# Reshaping a minibinder against the anaerobic ribonucleoside-triphosphate reductase-activating protein

The target was the bacterial anaerobic ribonucleoside-triphosphate reductase-activating protein.

Target sequence: MNYGAIKYCDIANGVGVRTSLFVSGCRVQCPGCFNGEAQDFSYGLPFTRETADEIVESLRPSYVRGLSLLGGDPMEPEHQSELLALCELVIRELPEKDVWCYTGYVYDRDLVPGGRRYVEGVTDALLDCIDVLVDGPFIEAEKDITLRFRGSANQRLIDLAKTRETGQICLWSDGPVFGTHAM

Starting binder sequence: MSKEIKEEIIRQIKEVYEEAYEKYGDKNKELMEQLRELAEEFVNGGYDEDVMEKFIEILEEIMKQ

The two are predicted to dock like this:
Amino acid sequence: MNYGAIKYCDIANGVGVRTSLFVSGCRVQCPGCFNGEAQDFSYGLPFTRETADEIVESLRPSYVRGLSLLGGDPMEPEHQSELLALCELVIRELPEKDVWCYTGYVYDRDLVPGGRRYVEGVTDALLDCIDVLVDGPFIEAEKDITLRFRGSANQRLIDLAKTRETGQICLWSDGPVFGTHAM
Amino acid sequence: MSKEIKEEIIRQIKEVYEEAYEKYGDKNKELMEQLRELAEEFVNGGYDEDVMEKFIEILEEIMKQ
């Protein structure tokens, strides 16, 4: 796959300071989205083993909370296997770091068996690596500039571990767990 | 961490400070001045994890306002 950018000090796309990978390629076609470069699967640079190793190194400092996946759409079938490999590397090397993923697809429609972006043997493994999934297309009629970590009210911040464990959508809350931990 | 990544982080910290100044520059002027001083220390002194930790702490405090 290709990527357009890596931000090493991103404060906009998840809790804390994050390394954010902006993948290239998106088929969501959100109304009101002018994102021509991010829609192009060939835009930017090739994602390589060296790229993955650099991302892991950027996550090691204690001030970095985790990895964010966004840009085009991380859940496009063309991206899922390489992103799974990256997430598995991060979890193995740095199990204390979290993973956030932004998608214009809908978790319980598009990313379940039979869904239009479900890849057998890959999608479930990738979702098991993700702590918070921000799902749903940007919808201009529901735009709200006061929202944290999402652009329109239809989008959800899903606690994926709880959601996958319970079988019901559990929304992520900005709890004080990291702010109150003695560790 | 490679020299190339450290140099890119230094470049990105300048952008983070400028964005913070644009959005929060009128709020908590004392913390904003501390943030500016830490950004300069980082740029002039090179990548230093302790300086970065302080920078992030101040930035997060500004953003809570």

All structures and outcomes described here were predicted by a structural model and, though plausible, have not been checked by experiment.

## The surface around target Tyr8 and Tyr63

The first candidate put phenylalanine in place of Ile9, in the binder's first helix, and gave a predicted loss against the starting design, which remained the baseline. Isoleucine had rested against target Tyr8, and the larger ring also reached target Cys9, Ser58 and Tyr63. However, binder Glu49 and Glu53 lost contact with Tyr63, and Glu53 gave up its hydrogen bond to target Ser62. The ring may have won its contacts by crowding out the third helix.

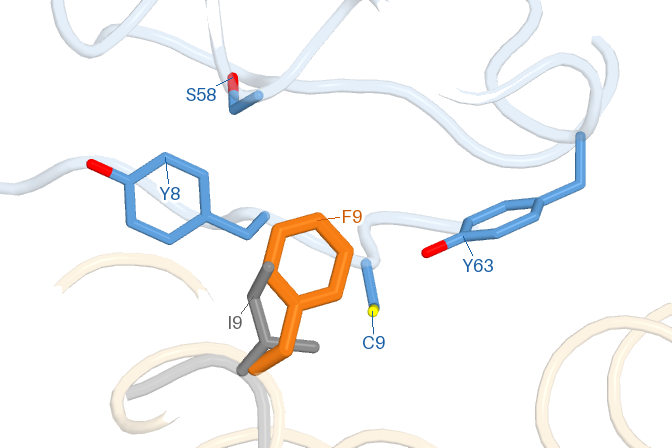
Phenylalanine (orange) in place of binder Ile9 (gray), with target Tyr8, Cys9, Ser58 and Tyr63 in blue. Each close-up shows one of several predicted models, with close polar atoms joined by dashes; the text follows the consensus of the predictions, so the two can differ.

Phenylalanine in place of Tyr47, in a binder loop, brought a large predicted loss. The tyrosine had formed a hydrogen bond with target Tyr63, and without it the model could not place the binder reliably. Phenylalanine lacks only the hydroxyl, which suggests that this polar group helped position the binder.

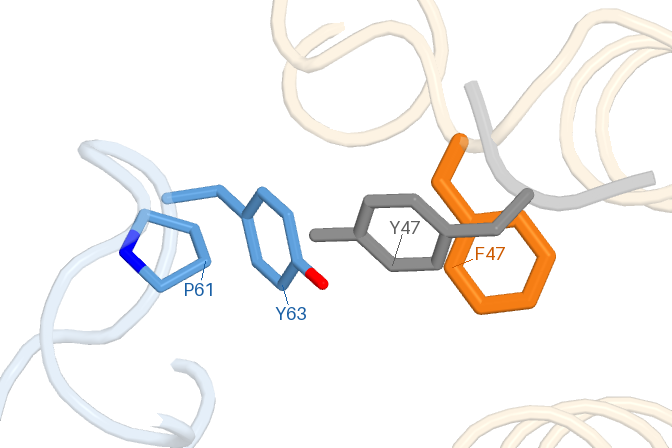
Phenylalanine in place of binder Tyr47, with target Pro61 and Tyr63.

The next candidate combined lysine in place of Asn44 with alanine in place of both Met52 and Ile56, for a predicted gain. Position 44, in the second helix, made no lasting target contact in either form. In the third helix, Ala52 kept methionine's contact with target Tyr63 but not with Cys9, while Ala56 still met target Val17 and Tyr63. Binder Glu60 gained contact with target Gly16, although Glu49 left target Tyr63 and Glu53 lost its bond to target Ser62. Smaller side chains may have let the helix settle more comfortably, but no single change could be credited. All three entered the baseline.

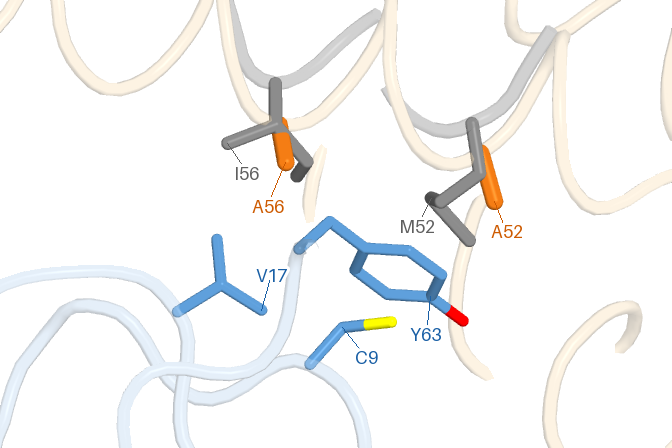
Alanine in place of binder Met52 and Ile56, with target Cys9, Val17 and Tyr63.

A large predicted loss followed from threonine in place of Ala52. The residue still lay against target Tyr63, but binder Glu49 lost target Pro61, and binder Glu60 lost a salt bridge with target Arg65. Binder Glu19 also came near the similarly charged target Asp10. Threonine branches close to the backbone and suits a helix less well than alanine, so it may have shifted how the binder sat.

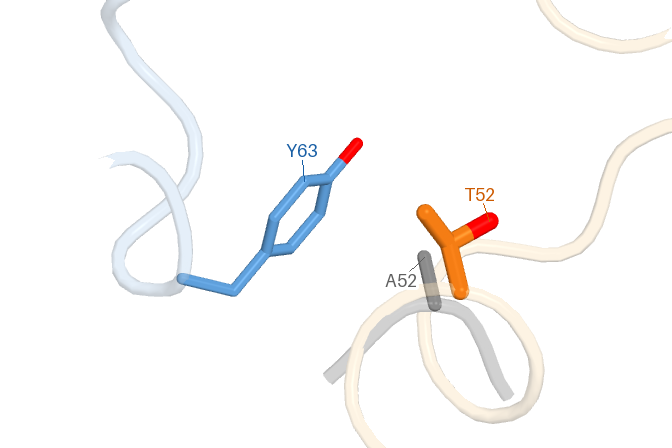
Threonine in place of binder Ala52, with target Tyr63.

Leucine in place of Ile5, in the first helix, produced a predicted gain and was carried forward. It preserved the contacts with target Tyr8 and Glu54 and added Glu57 and Ser58 on the target's helix. The two side chains are equal in size, but leucine branches farther from the backbone, which probably fitted this surface better. Its greater preference for helices may also have helped.

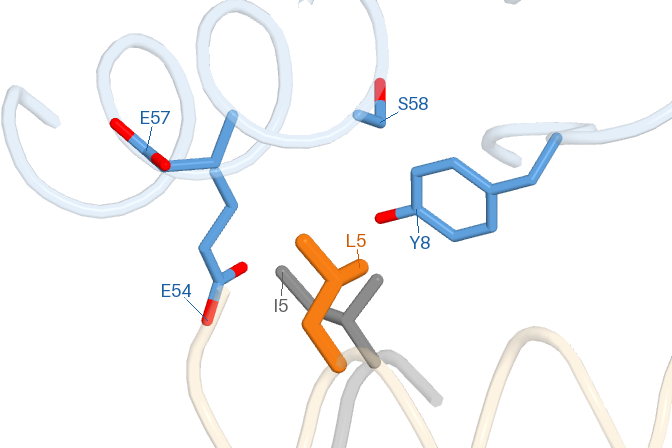
Leucine in place of binder Ile5, with target Tyr8, Glu54, Glu57 and Ser58.

With tyrosine in place of each of Leu5, Ala52 and Glu53, the result was a large predicted loss. Leu5 had bridged target Tyr8 and the target's helix, while the other two had lain against target Tyr63. No dependable arrangement of the complex emerged afterward. The rings may have been too bulky, but their separate effects were unknown.

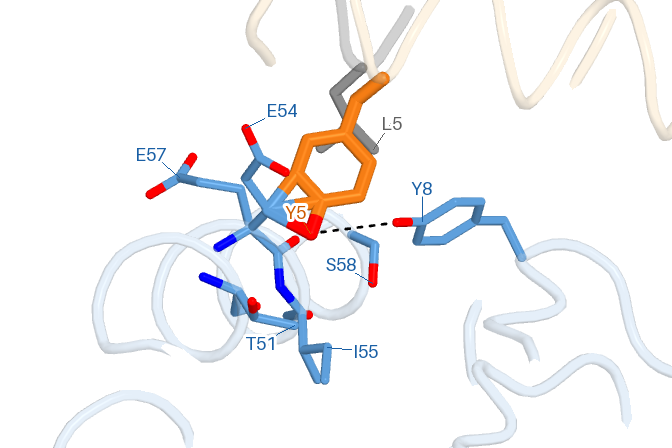
Tyrosine in place of binder Leu5, with target Tyr8, Thr51, Glu54, Ile55, Glu57 and Ser58.

## The target strand and loop from Ile6 to Ile11

Three changes in the third helix, glycine in place of Ala52, arginine in place of Phe55 and isoleucine in place of Glu60, together caused a large predicted loss. Positions 52 and 60 no longer held target Tyr63 and Gly16, respectively, and arginine only grazed target Cys9, where phenylalanine had packed. Binder Glu49 also lost target Pro61, and binder Ala56 lost target Val17. Glycine's flexibility or a charge at a nonpolar site could have loosened the helix, though this candidate could not separate the causes.

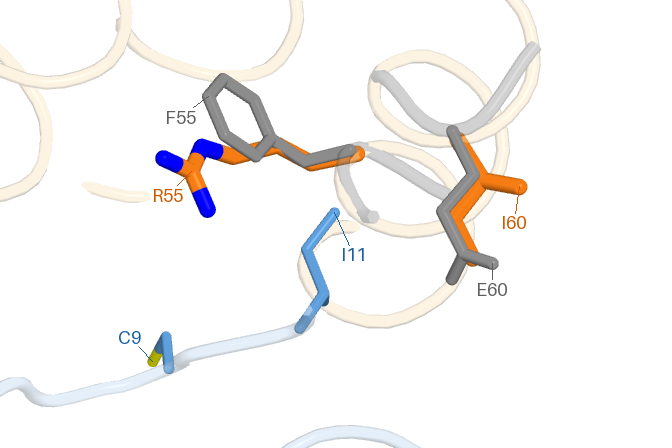
Arginine in place of binder Phe55 and isoleucine in place of Glu60, with target Cys9 and Ile11 and the old binder overlaid on the new pose.

Valine in place of Ala20, in the first helix, yielded a predicted gain and joined the baseline. Alanine had made no consistent target contact, whereas valine brushed target Ile11, and binder Gln12 regained contact with target Lys7. A little more nonpolar bulk may have helped at the edge of the interface, although so light a touch hardly explained the result.

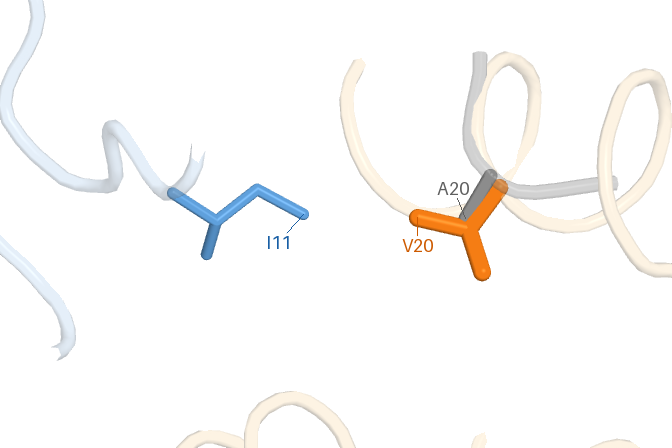
Valine in place of binder Ala20, with target Ile11.

One helical turn away, alanine in place of Val16 led to a predicted loss. Valine had sat against target Cys9, which the shorter alanine scarcely reached. Binder Glu49 gained a hydrogen bond to the backbone of target Ser62, but this apparently did not make up for the thinner nonpolar cover over the cysteine.

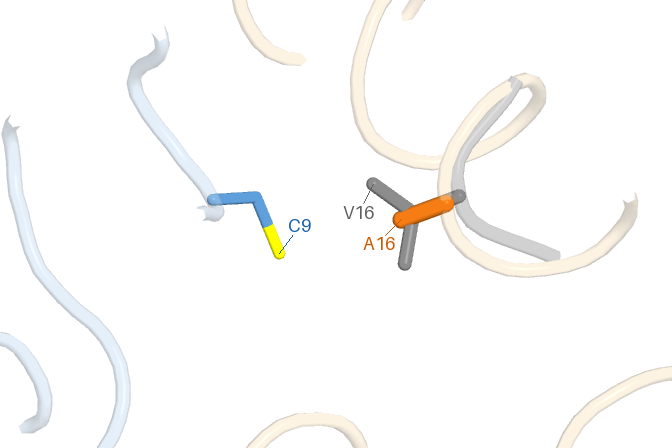
Alanine in place of binder Val16, with target Cys9.

Aspartate in place of Gln12, also in the first helix, came out as a predicted loss. Glutamine had formed hydrogen bonds to the backbone of target Ile6 and Tyr8 while lying against Lys7 and Tyr8. Aspartate kept only the interactions with Tyr8. Elsewhere, binder Glu49 lost target Tyr63, and binder Phe55 lost target Cys9. Glutamine's amide can both donate and accept hydrogen bonds, so it probably matched the exposed backbone better than a shorter carboxylate that can only accept them.

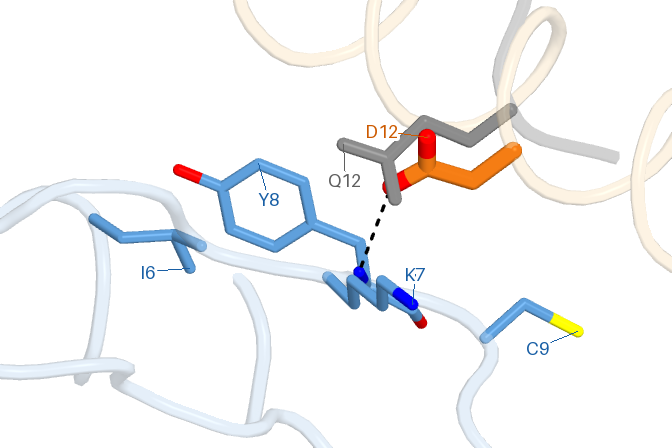
Aspartate in place of binder Gln12, with target Ile6, Lys7, Tyr8 and Cys9.

## Across the rim and center of the interface

Arginine in place of Glu4, early in the first helix, left the prediction essentially unchanged and was not kept. Glutamate had had no stable partner on the target, while arginine formed a salt bridge with target Glu54. Exposed charge pairs compete with water, which may be why this one added so little.

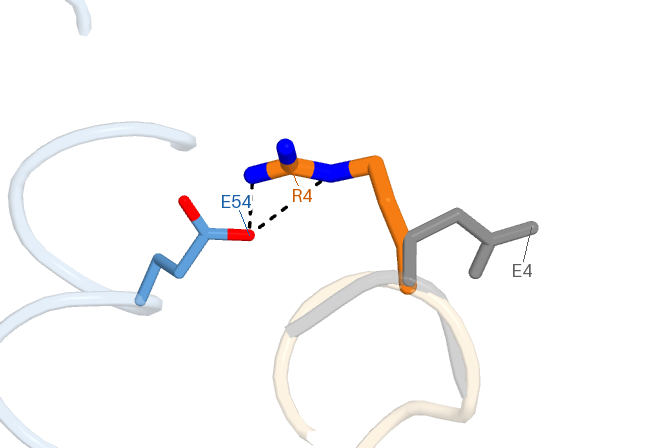
Arginine in place of binder Glu4, with target Glu54.

Farther along that helix, glutamine in place of Ile13 registered a predicted loss. Both residues touched target Cys9, so the contacts alone did not explain it. A polar amide may have been less suitable than a hydrocarbon beside the largely nonpolar cysteine.

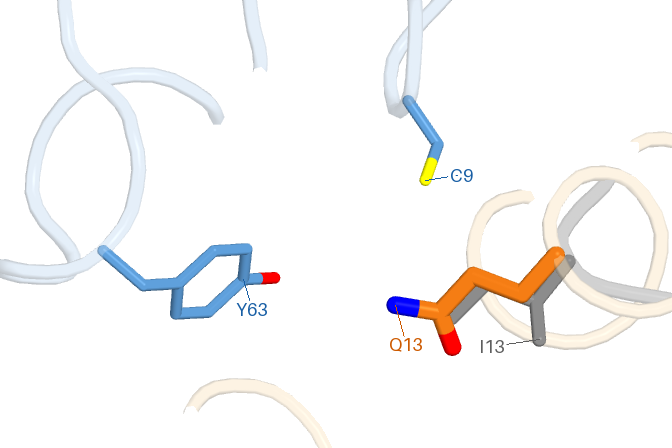
Glutamine in place of binder Ile13, with target Cys9 and Tyr63.

Leucine in place of Glu60, in the third helix, gave neither a predicted gain nor a loss, and the baseline stood. Leucine retained the contact with target Gly16 and added Val17, but binder Ala56 lost that same valine and binder Phe55 lost target Cys9. The packing seemed to have moved rather than grown.

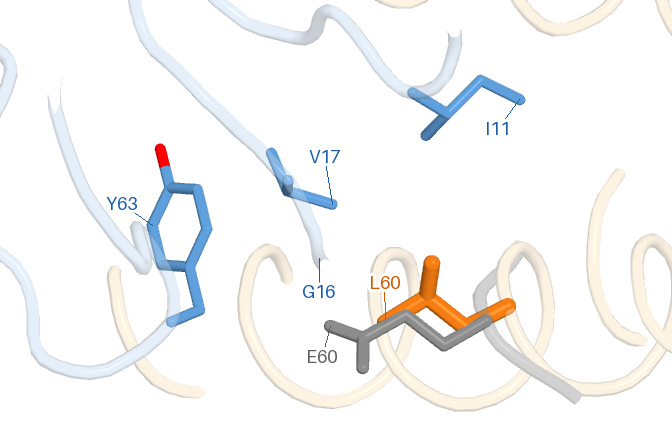
Leucine in place of binder Glu60, with target Ile11, Gly16, Val17 and Tyr63.

The prediction stayed about level with lysine in place of Glu53, and the change was not adopted. Either side chain leaned on target Tyr63, suggesting that the sign of the charge mattered little there.

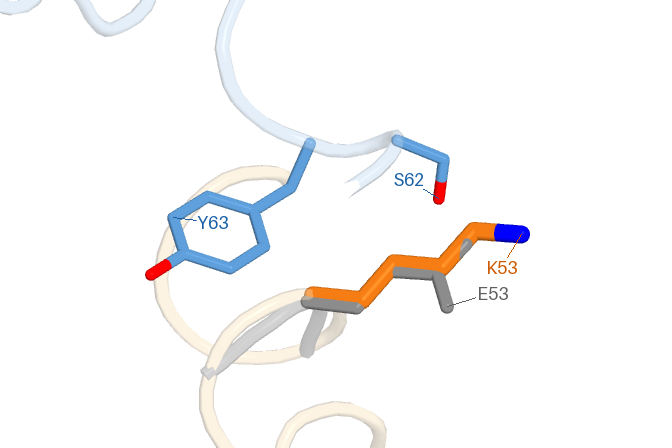
Lysine in place of binder Glu53, with target Ser62 and Tyr63.

Phenylalanine in place of both Met1 and Leu5, together with proline in place of Glu49, resulted in a large predicted loss. In the baseline, Met1 had touched target Pro61, Leu5 had covered target Tyr8 and the nearby helix, and Glu49 had met target Pro61 and Tyr63. The altered binder's placement was too uncertain to assign contacts. Aromatic bulk or proline's constraint on the backbone could each have contributed.

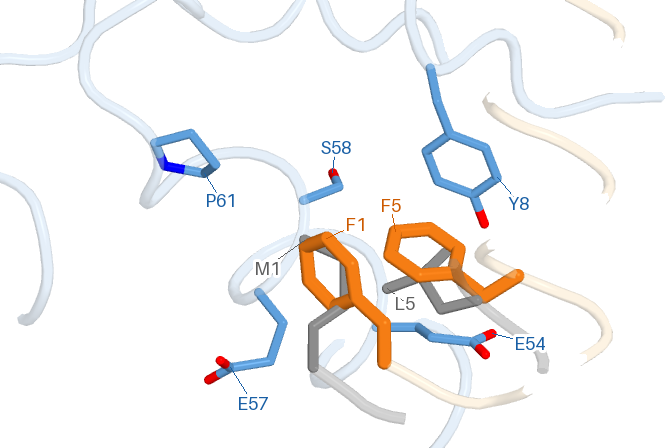
Phenylalanine in place of binder Met1 and Leu5, with target Tyr8, Glu54, Glu57, Ser58 and Pro61.

Glycine in place of Glu53 made no appreciable difference to the prediction, so glutamate stayed. Removing the side chain left only a faint contact with target Tyr63. Together with the lysine result, this suggested that position 53 contributed little despite touching the target.

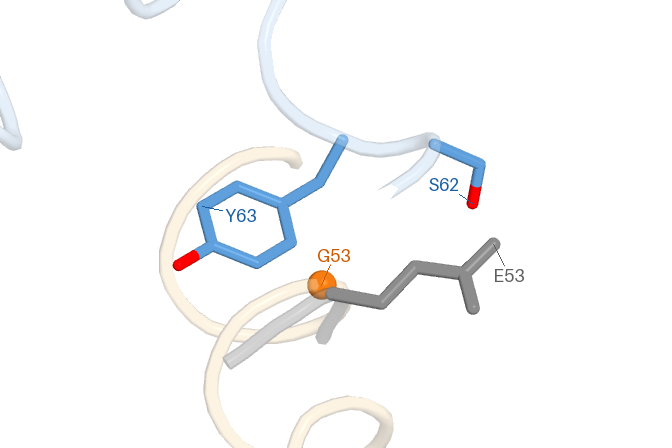
Glycine in place of binder Glu53, with target Ser62 and Tyr63.

A candidate with aspartate in place of Gln12, alanine in place of Glu37 and valine in place of Ala56 showed a predicted loss. Asp12 retained only a hydrogen bond to the backbone of target Tyr8. Position 37, in the second helix, had no regular target contact before or after, and Val56 kept alanine's partners, target Val17 and Tyr63. Binder Val16 gained target Ile11, but binder Phe55, Leu59 and Glu60 lost target Cys9, Ile11 and Gly16, respectively. Binder Glu8 also approached the like charge of target Glu54. Aspartate had caused a predicted loss on its own and may have been enough here, leaving the other changes unresolved.

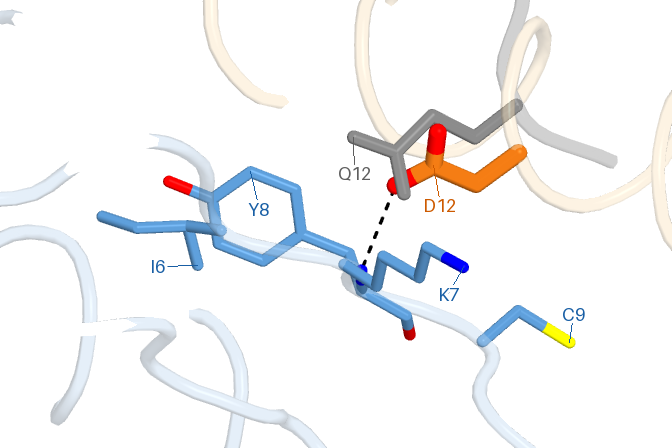
Aspartate in place of binder Gln12, with target Ile6, Lys7, Tyr8 and Cys9.

## The interface as a whole

The best design carried leucine in place of Ile5, valine in place of Ala20, lysine in place of Asn44, and alanine in place of Met52 and Ile56. It represented a large predicted gain over the start, and its interface was modelled with confidence.

Final binder sequence: MSKELKEEIIRQIKEVYEEVYEKYGDKNKELMEQLRELAEEFVKGGYDEDVAEKFAEILEEIMKQ

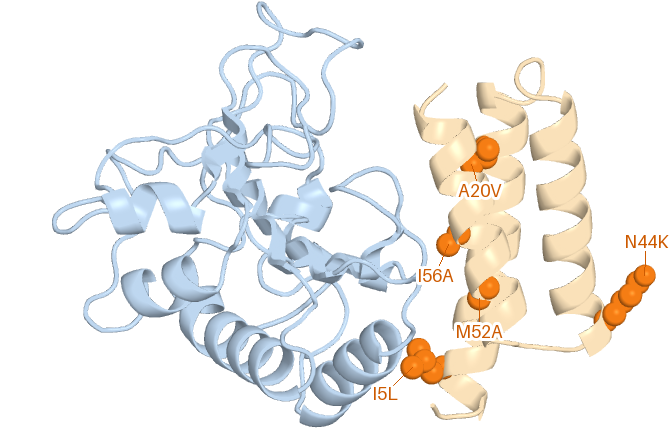
The final complex, with the target in pale blue, the binder in pale orange and the side chains that differ from the start as orange spheres.

On the binder's first helix, the predictions favored medium-sized nonpolar side chains: leucine at 5 against target Tyr8 and the adjacent helix, isoleucine at 9 against Tyr8, isoleucine at 13 and valine at 16 over target Cys9, and valine at 20 near target Ile11. They also favored specific hydrogen bonding, from binder Gln12 to the target backbone and from binder Tyr47 to target Tyr63.

On the third helix, the preferred design presented small alanines at 52 and 56 to target Tyr63, although their benefit was seen only as part of a combined change. It retained binder Phe55 against target Cys9, and binder Leu59 and Met63 against target Ile11. Binder positions 4, 53 and 60 tolerated the single changes tried.

The predictions argued against phenylalanine at 9 or 47, threonine at 52, aspartate at 12, glutamine at 13 and alanine at 16, as well as the combinations that introduced several aromatic rings. Overall, they favored side chains that fitted their own site while leaving both contacting helices seated on the target.